A tyrosine on a helix of the target, a CRISPR-associated endonuclease or one domain of it, sat at the heart of this binding site. The starting nanobody surrounded it with residues from its framework and all of its CDR loops. Every structure and binding outcome described here was predicted by computer, and none was measured in an assay.

Target sequence: MERDGGYCIVCGRPGSPWCHYIPRSHGGLGIAENIITLCDTCHFLYDQSYLRRPFKSTIEHYLKSKYPDWDETKLIYRKGT

Starting nanobody: QVQLVESGGGLVQAGGSLRLSCAASESLSNFLAMGWFRQAPGPEREFVATILLFNDRTYYRNSVKGRFTISRDNAKNTVYLQMNNMKPEDTAVYYCAAVKRRDSGDDPGGEYWGQGTQVTVSS

Folding the sequences together gives this model.
């Protein structure tokens, strides 16, 4: 993901560019507007801890700064999309 | 077994200050993050503040930014919440929380919570 430069958007450490903002299990699409770079630690904290909600806010702010028309409701798979 | 013990709660007048402490039963280096939640009468705990213990980044609920500060003291295995310019809406039971990565042995990891400390702000 060139957008993120290979660094975790939460903590700035090297990260992996395949983390879903809206999880695939909840219908989250594999598009750039729903994919972010997180290091392993922040990915764990986002997925499996109380930090999901504060991190979600940080990630949302970041994605809005990259995509002016960013809309969370457009990130979910819908029949006929 | 991880234990978190909150202290420093009490009664304070609006505009006053209070410092909460959360002492952990282990080194702070064993945790990825520690933080504070609060619960007024009602169903849900509200996020207040957290610190990432691997890089000291902090995150706050918007309504407390500029008034509350989270910090740590590794020597005492303690995280603090300094609460300044307190308001009646800050009245709640404050809970310390910690996150630990699942690692070896008998520690499943995950989230750990304290028993809470009452904070009351009178107008």
């Amino acid at each position: 993901m060139e957008r993120d430069g290979g660094y975790c958007i939460v903590c700035g450490r090297p990260g992996s560019p395949w983390c879903h903002y809206i999880p695939r299990s909840h219908g989250g699409l594999g598009i750039a507007e729903n994919i972010i770079t997180l290091c392993d630690t922040c990915h764990f904290l986002y997925d499996q801890s109380y930090l999901r909600r504060p991190f979600k806010s940080t990630i949302e702010h970041y994605l809005k700064s990259k995509y002016p028309d960013w809309d969370e409701t457009k990130l979910i798979y819908r029949k006929g999309t | 077994q991880v234990q978190l013990v909150e202290s420093g709660g009490g009664l304070v007048q609006a505009g006053g200050s209070l410092r909460l402490s959360c002492a952990a039963s282990e080194s702070l280096s064993n945790f990825l993050a520690m933080g504070w939640f609060r619960q007024a009468p009602g169903p849900e705990r509200e996020f207040v503040a957290t610190i990432l213990l691997f890089n000291d980044r902090t995150y706050y609920r918007n309504s407390v930014k500029g008034r509350f500060t989270i910090s740590r003291d590794n020597a005492k295995n303690t995280v603090y919440l300094q609460m300044n310019n307190m308001k009646p809406e800050d009245t709640a039971v404050y809970y310390c929380a910690a996150v630990k990565r699942r690692d070896s042995g008998d520690d499943p990891g995950g989230e750990y919570w304290g028993q809470g400390t009452q904070v009351t702000v009178s107008s």

Residues are numbered sequentially along each chain, with no antibody numbering scheme. The tyrosine was target Y50. It lay against binder F37, A97, V99 and E111 and formed hydrogen bonds with binder G35, T50 and E111. Nearby, CDR1 rested on target T41, F44 and L45, while CDR2 covered target F55 and a loop carrying V10, C11 and R13.

The first candidate was L52F/K100N. Binder L52, in CDR2, lay against target F55, whereas K100 in CDR3 had no lasting contact. The pair ranked worse than the starting design, and the model could not place it reliably on the target. A rigid phenyl ring may have fitted poorly in leucine's space, though the loss of the lysine could also have mattered.

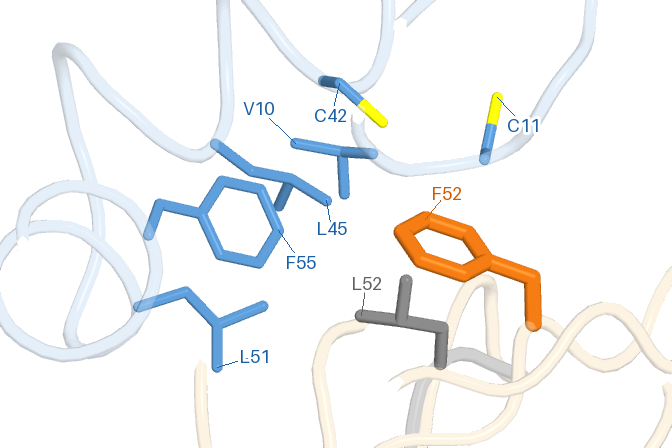
L52F is shown near target L45, L51 and F55, with the old side chain in gray, the new one in orange and target residues in blue. In every panel, a dashed line is a polar contact in that particular model; the description keeps to bonds found in a majority of the models.

T50R/V99I changed the surroundings of the central tyrosine. Binder T50 in CDR2 hydrogen-bonded to target Y50 and touched L51, and V99 in CDR3 met target L45, S49 and Y50. Together the mutations were predicted to diminish binding. No dependable pose emerged. Both added bulk, so crowding around the tyrosine was a plausible cause.

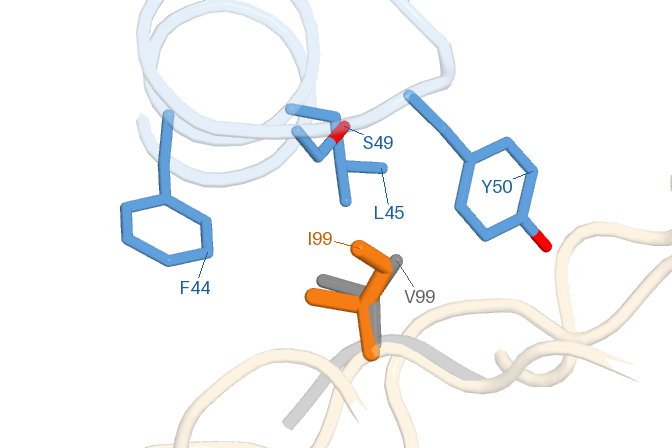
V99I is overlaid on the earlier design's pose, beside target F44, L45, S49 and Y50.

Next came L52W/N55Q in CDR2, replacing the leucine on target F55 and an asparagine that only grazed target C11. By the model, this candidate was less likely to bind. Its position on the target was uncertain. Tryptophan's large ring system may have been hard to accommodate, but its effect could not be separated from the glutamine's.

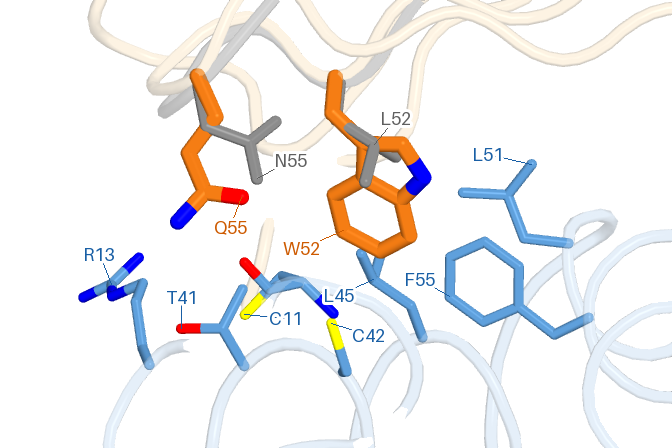
L52W/N55Q is superimposed on the earlier pose, with target residues including C11, R13, L51 and F55.

V99Y put an aromatic side chain where the binder's valine had nestled among target L45, S49 and Y50. It ranked worse, with no convincing arrangement of the complex. As a lone mutation, it suggested more directly that this spot had little spare room.

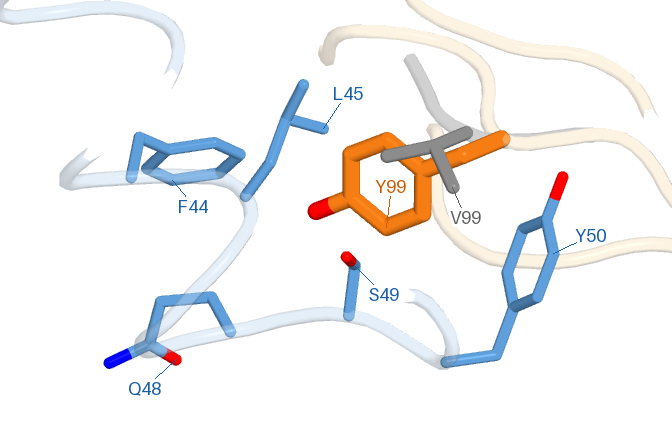
V99Y appears with target F44, L45, Q48, S49 and Y50.

L32F/L52I/R57Y spanned CDR1 and CDR2. Binder L32 rested on target T41, F44 and L45, and L52 on target F55. Binder R57 touched target C11 and hydrogen-bonded to the backbone of V10. The combination was predicted to diminish binding and gave no trustworthy pose. Altered hydrophobic shapes or the removal of arginine's hydrogen-bond donors could have been responsible.

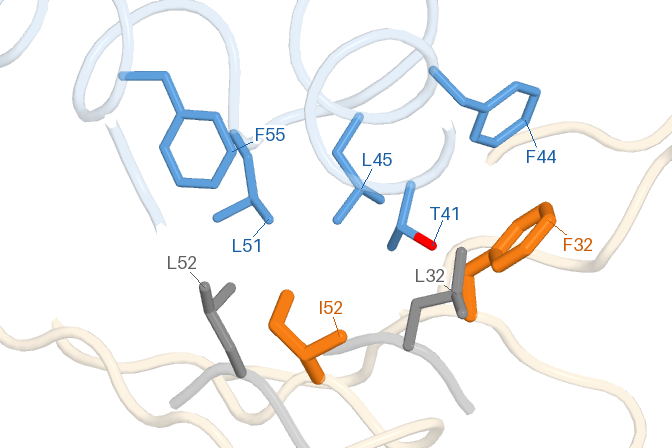
L32F and L52I are drawn with target T41, F44, L45, L51 and F55.

D107R/G109I, also made on the starting design, altered CDR3 residues that had no persistent contact with the target. This candidate ranked better and became the current lead. The new R107 lay against target F44, which binder L32 no longer touched, while I109 found no steady partner. Elsewhere, binder D106 gained a hydrogen bond to target T41, and binder A33 met target L51. Arginine's flat, charged tip suits an aromatic ring, but replacing a flexible glycine may also have reshaped the loop, so neither mutation could take sole credit.

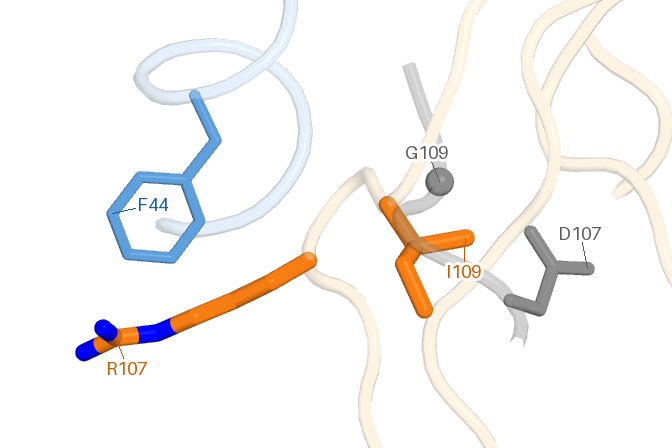
D107R/G109I is shown by target F44, with the old binder laid onto the new pose.

F54I removed a CDR2 ring that had contacted target C11, R13 and T41. The model judged this candidate far less likely to bind than the current lead and could not settle on its placement. Isoleucine is also hydrophobic, so the reach and flat face of phenylalanine were probably what counted.

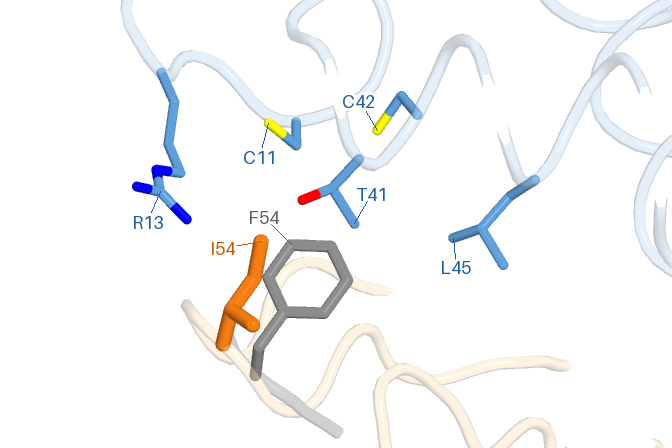
F54I is seen among target C11, R13, T41, C42 and L45.

D106E lengthened the CDR3 aspartate that hydrogen-bonded to target T41. It ranked worse. The glutamate held no stable contact, and the neighbouring packing shifted: binder R107 left target F44, binder L32 and R101 moved onto it, and binder V99 lost target L45. With the charge unchanged, the extra length seemed to have disturbed the loop's arrangement.

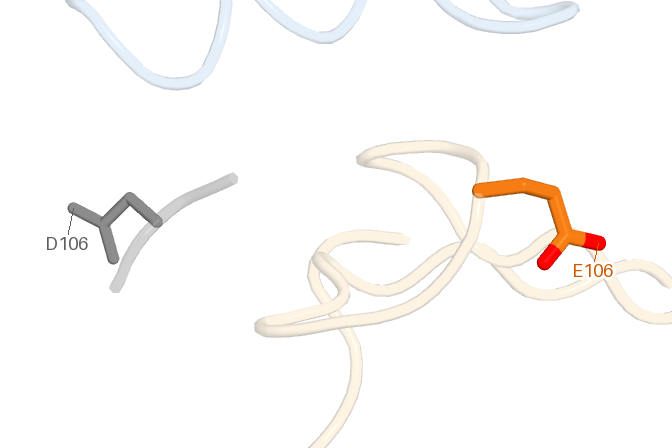
D106E is shown with the old binder laid onto the new pose and no target residue near enough to draw.

E111R reversed the charge of a CDR3 residue that leaned on target Y50 and hydrogen-bonded to its backbone. This was predicted to diminish binding sharply, and no reliable complex resulted. Glutamate can accept a hydrogen bond from a backbone amide, whereas arginine's side chain is a donor, so the swap probably removed an anchor.

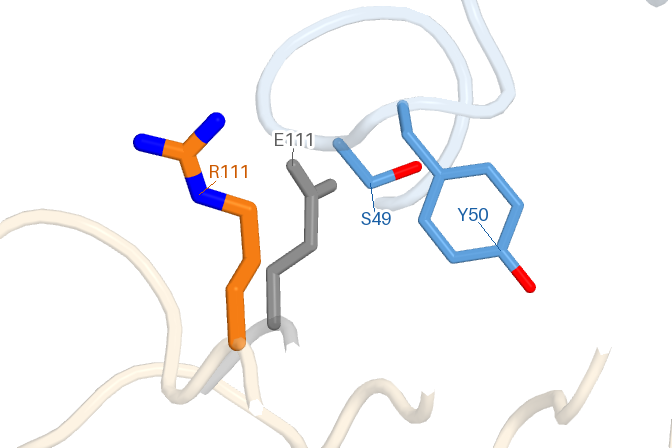
E111R is drawn next to target S49 and Y50.

Y59W enlarged a CDR2 residue that touched target F55 and hydrogen-bonded to the backbone of V10. The mutation was predicted to boost binding and was carried forward. The tryptophan spread across target V10, P54 and F55, with hydrogen bonds to target T58 and the backbone of P54. This broader fit apparently outweighed the loss of binder R57's contacts with target C11 and of binder D106's hydrogen bond to target T41.

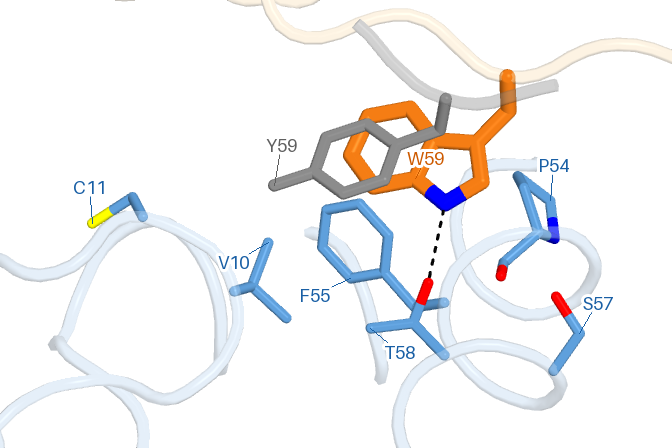
Y59W appears with target V10, C11, P54, F55, S57 and T58.

In the current lead, binder L32 touched target T41 and L45, and binder R57 hydrogen-bonded to target T58 and the backbone of V10. L32I/R57N changed both, and it ranked worse. The isoleucine kept leucine's partners. The asparagine held on to target V10 but not T58, and binder W59 lost its hydrogen bond to target P54. Shorter reach at binder position 57 was a reasonable explanation, although that mutation was not tested alone.

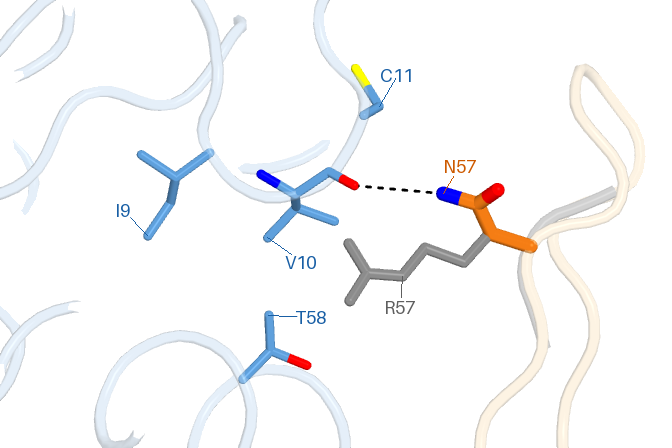
R57N is shown alongside target I9, V10, C11 and T58.

R101H replaced a CDR3 arginine with no regular partner on the target. The ranking was essentially unchanged, and the current lead stayed. Histidine made no lasting contact either, consistent with a side chain that contributed little to the interface.

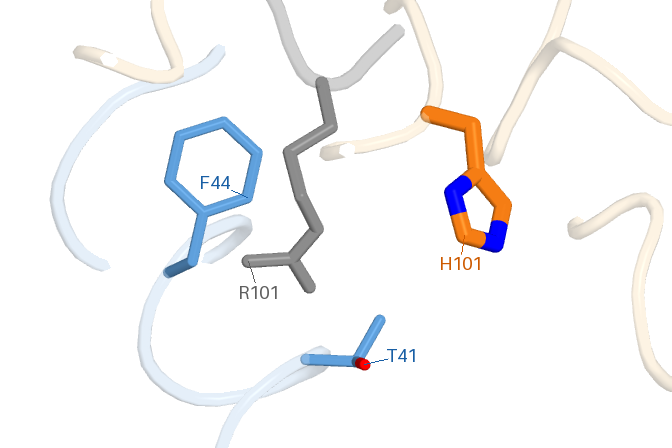
R101H is pictured with target T41 and F44.

R101H/D106Y/P108R combined that mutation with others in CDR3, all at positions then lacking steady target contact. By the model, this candidate was more likely to bind, and it became the current lead. The new H101, Y106 and R108 only brushed target T41, F44 and Q48, respectively. However, binder R107 and I109 gained backbone hydrogen bonds to target Q48, and I109 also settled against it. Since R101H alone had been neutral, the other mutations probably mattered more, perhaps because removing proline let the backbone approach the helix.

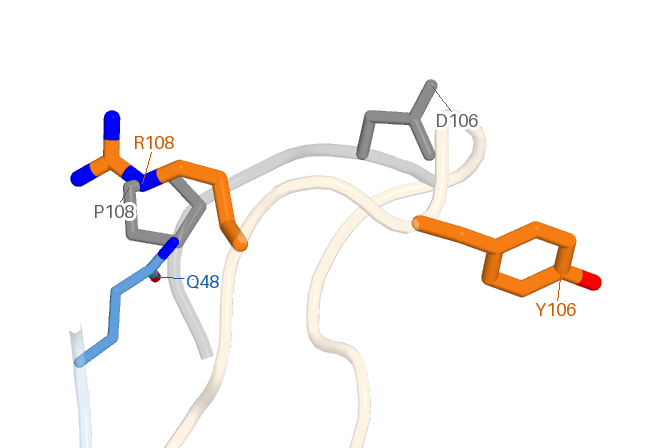
D106Y and P108R are drawn with target Q48.

L32A trimmed the CDR1 leucine lying on target T41 and L45. It was predicted to diminish binding. Alanine still met target L45 but no longer reached T41. Binder R107 also came off target F44, and binder R57 lost its bond to target T58. Leucine's bulk may have helped seat the neighbouring loops as well as its own.

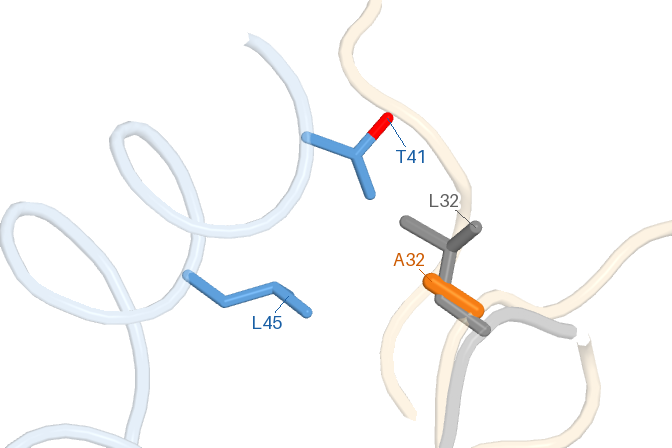
L32A is seen beside target T41 and L45.

N55S/V99T changed the CDR2 asparagine that skimmed target V10 and C11 and the CDR3 valine against target L45 and Y50. The candidate ranked worse. Serine stayed marginal and threonine kept valine's partners, while binder F54 gained packing and binder R57 lost its bond to target T58. Threonine resembles valine in shape, so placing its hydroxyl in a hydrophobic spot may have been costly, though the serine could have contributed.

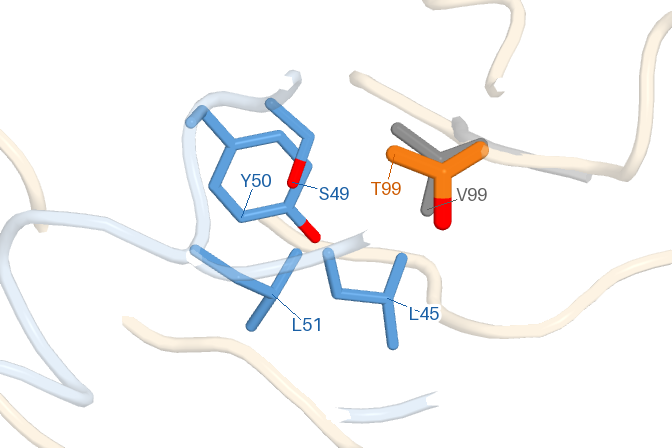
V99T is shown among target L45, S49, Y50 and L51.

N55F put a ring in place of that same asparagine, at the fringe of target V10 and C11. The model found it about as likely to bind as the current lead, and it was not kept. The ring rested on target C11, and binder F54 picked up target T41, C42 and L45, but binder R57 again lost its bond to target T58. The gains and the loss may have cancelled out.

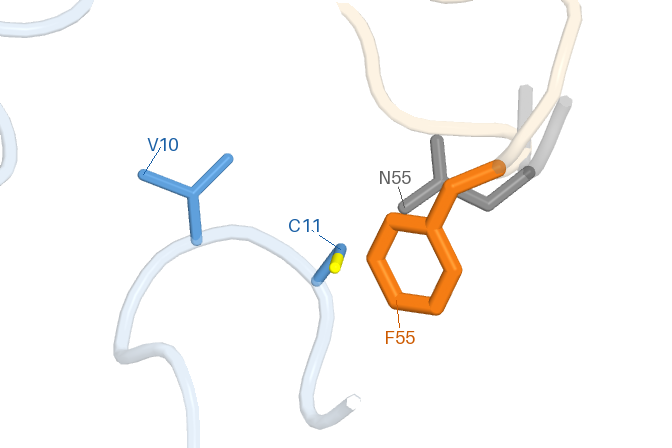
N55F appears next to target V10 and C11.

The best design overall carried Y59W/R101H/D106Y/D107R/P108R/G109I. It ranked far better than the start, although confidence in its predicted interface was only moderate.

Final nanobody: QVQLVESGGGLVQAGGSLRLSCAASESLSNFLAMGWFRQAPGPEREFVATILLFNDRTWYRNSVKGRFTISRDNAKNTVYLQMNNMKPEDTAVYYCAAVKHRDSGYRRIGEYWGQGTQVTVSS

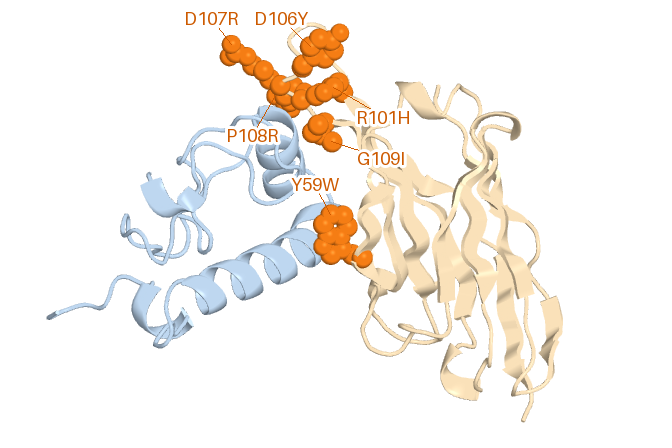
The whole final complex is shown with the target in pale blue, the binder in pale orange and side chains that differ from the start as orange spheres.

For this target, the predictions favored a close fit around Y50, built from binder F37, T50, A97, V99 and E111 and the backbone of M34 and G35. Binder position 99 did best with a small, nonpolar valine, and position 111 with a glutamate able to accept a hydrogen bond. In CDR2, the preferred residues were an aromatic ring at 54 against target C11 and R13, a tryptophan at 59 over target V10, P54 and F55, and probably a long hydrogen-bond donor at 57. Along the helix bearing target F44, L45 and Q48, the model favored leucine at binder position 32 and a CDR3 loop that brought R107 and I109 into contact through both side chains and backbone.

The changes most strongly disfavored were removing the ring at binder position 54 and reversing the charge at 111. Shrinking 32 or enlarging 99 also lowered predicted binding, as did every candidate that replaced binder L52, although that residue was never changed alone. The predicted gains came from leaving the tyrosine's pocket intact and extending the contacts on either side of it.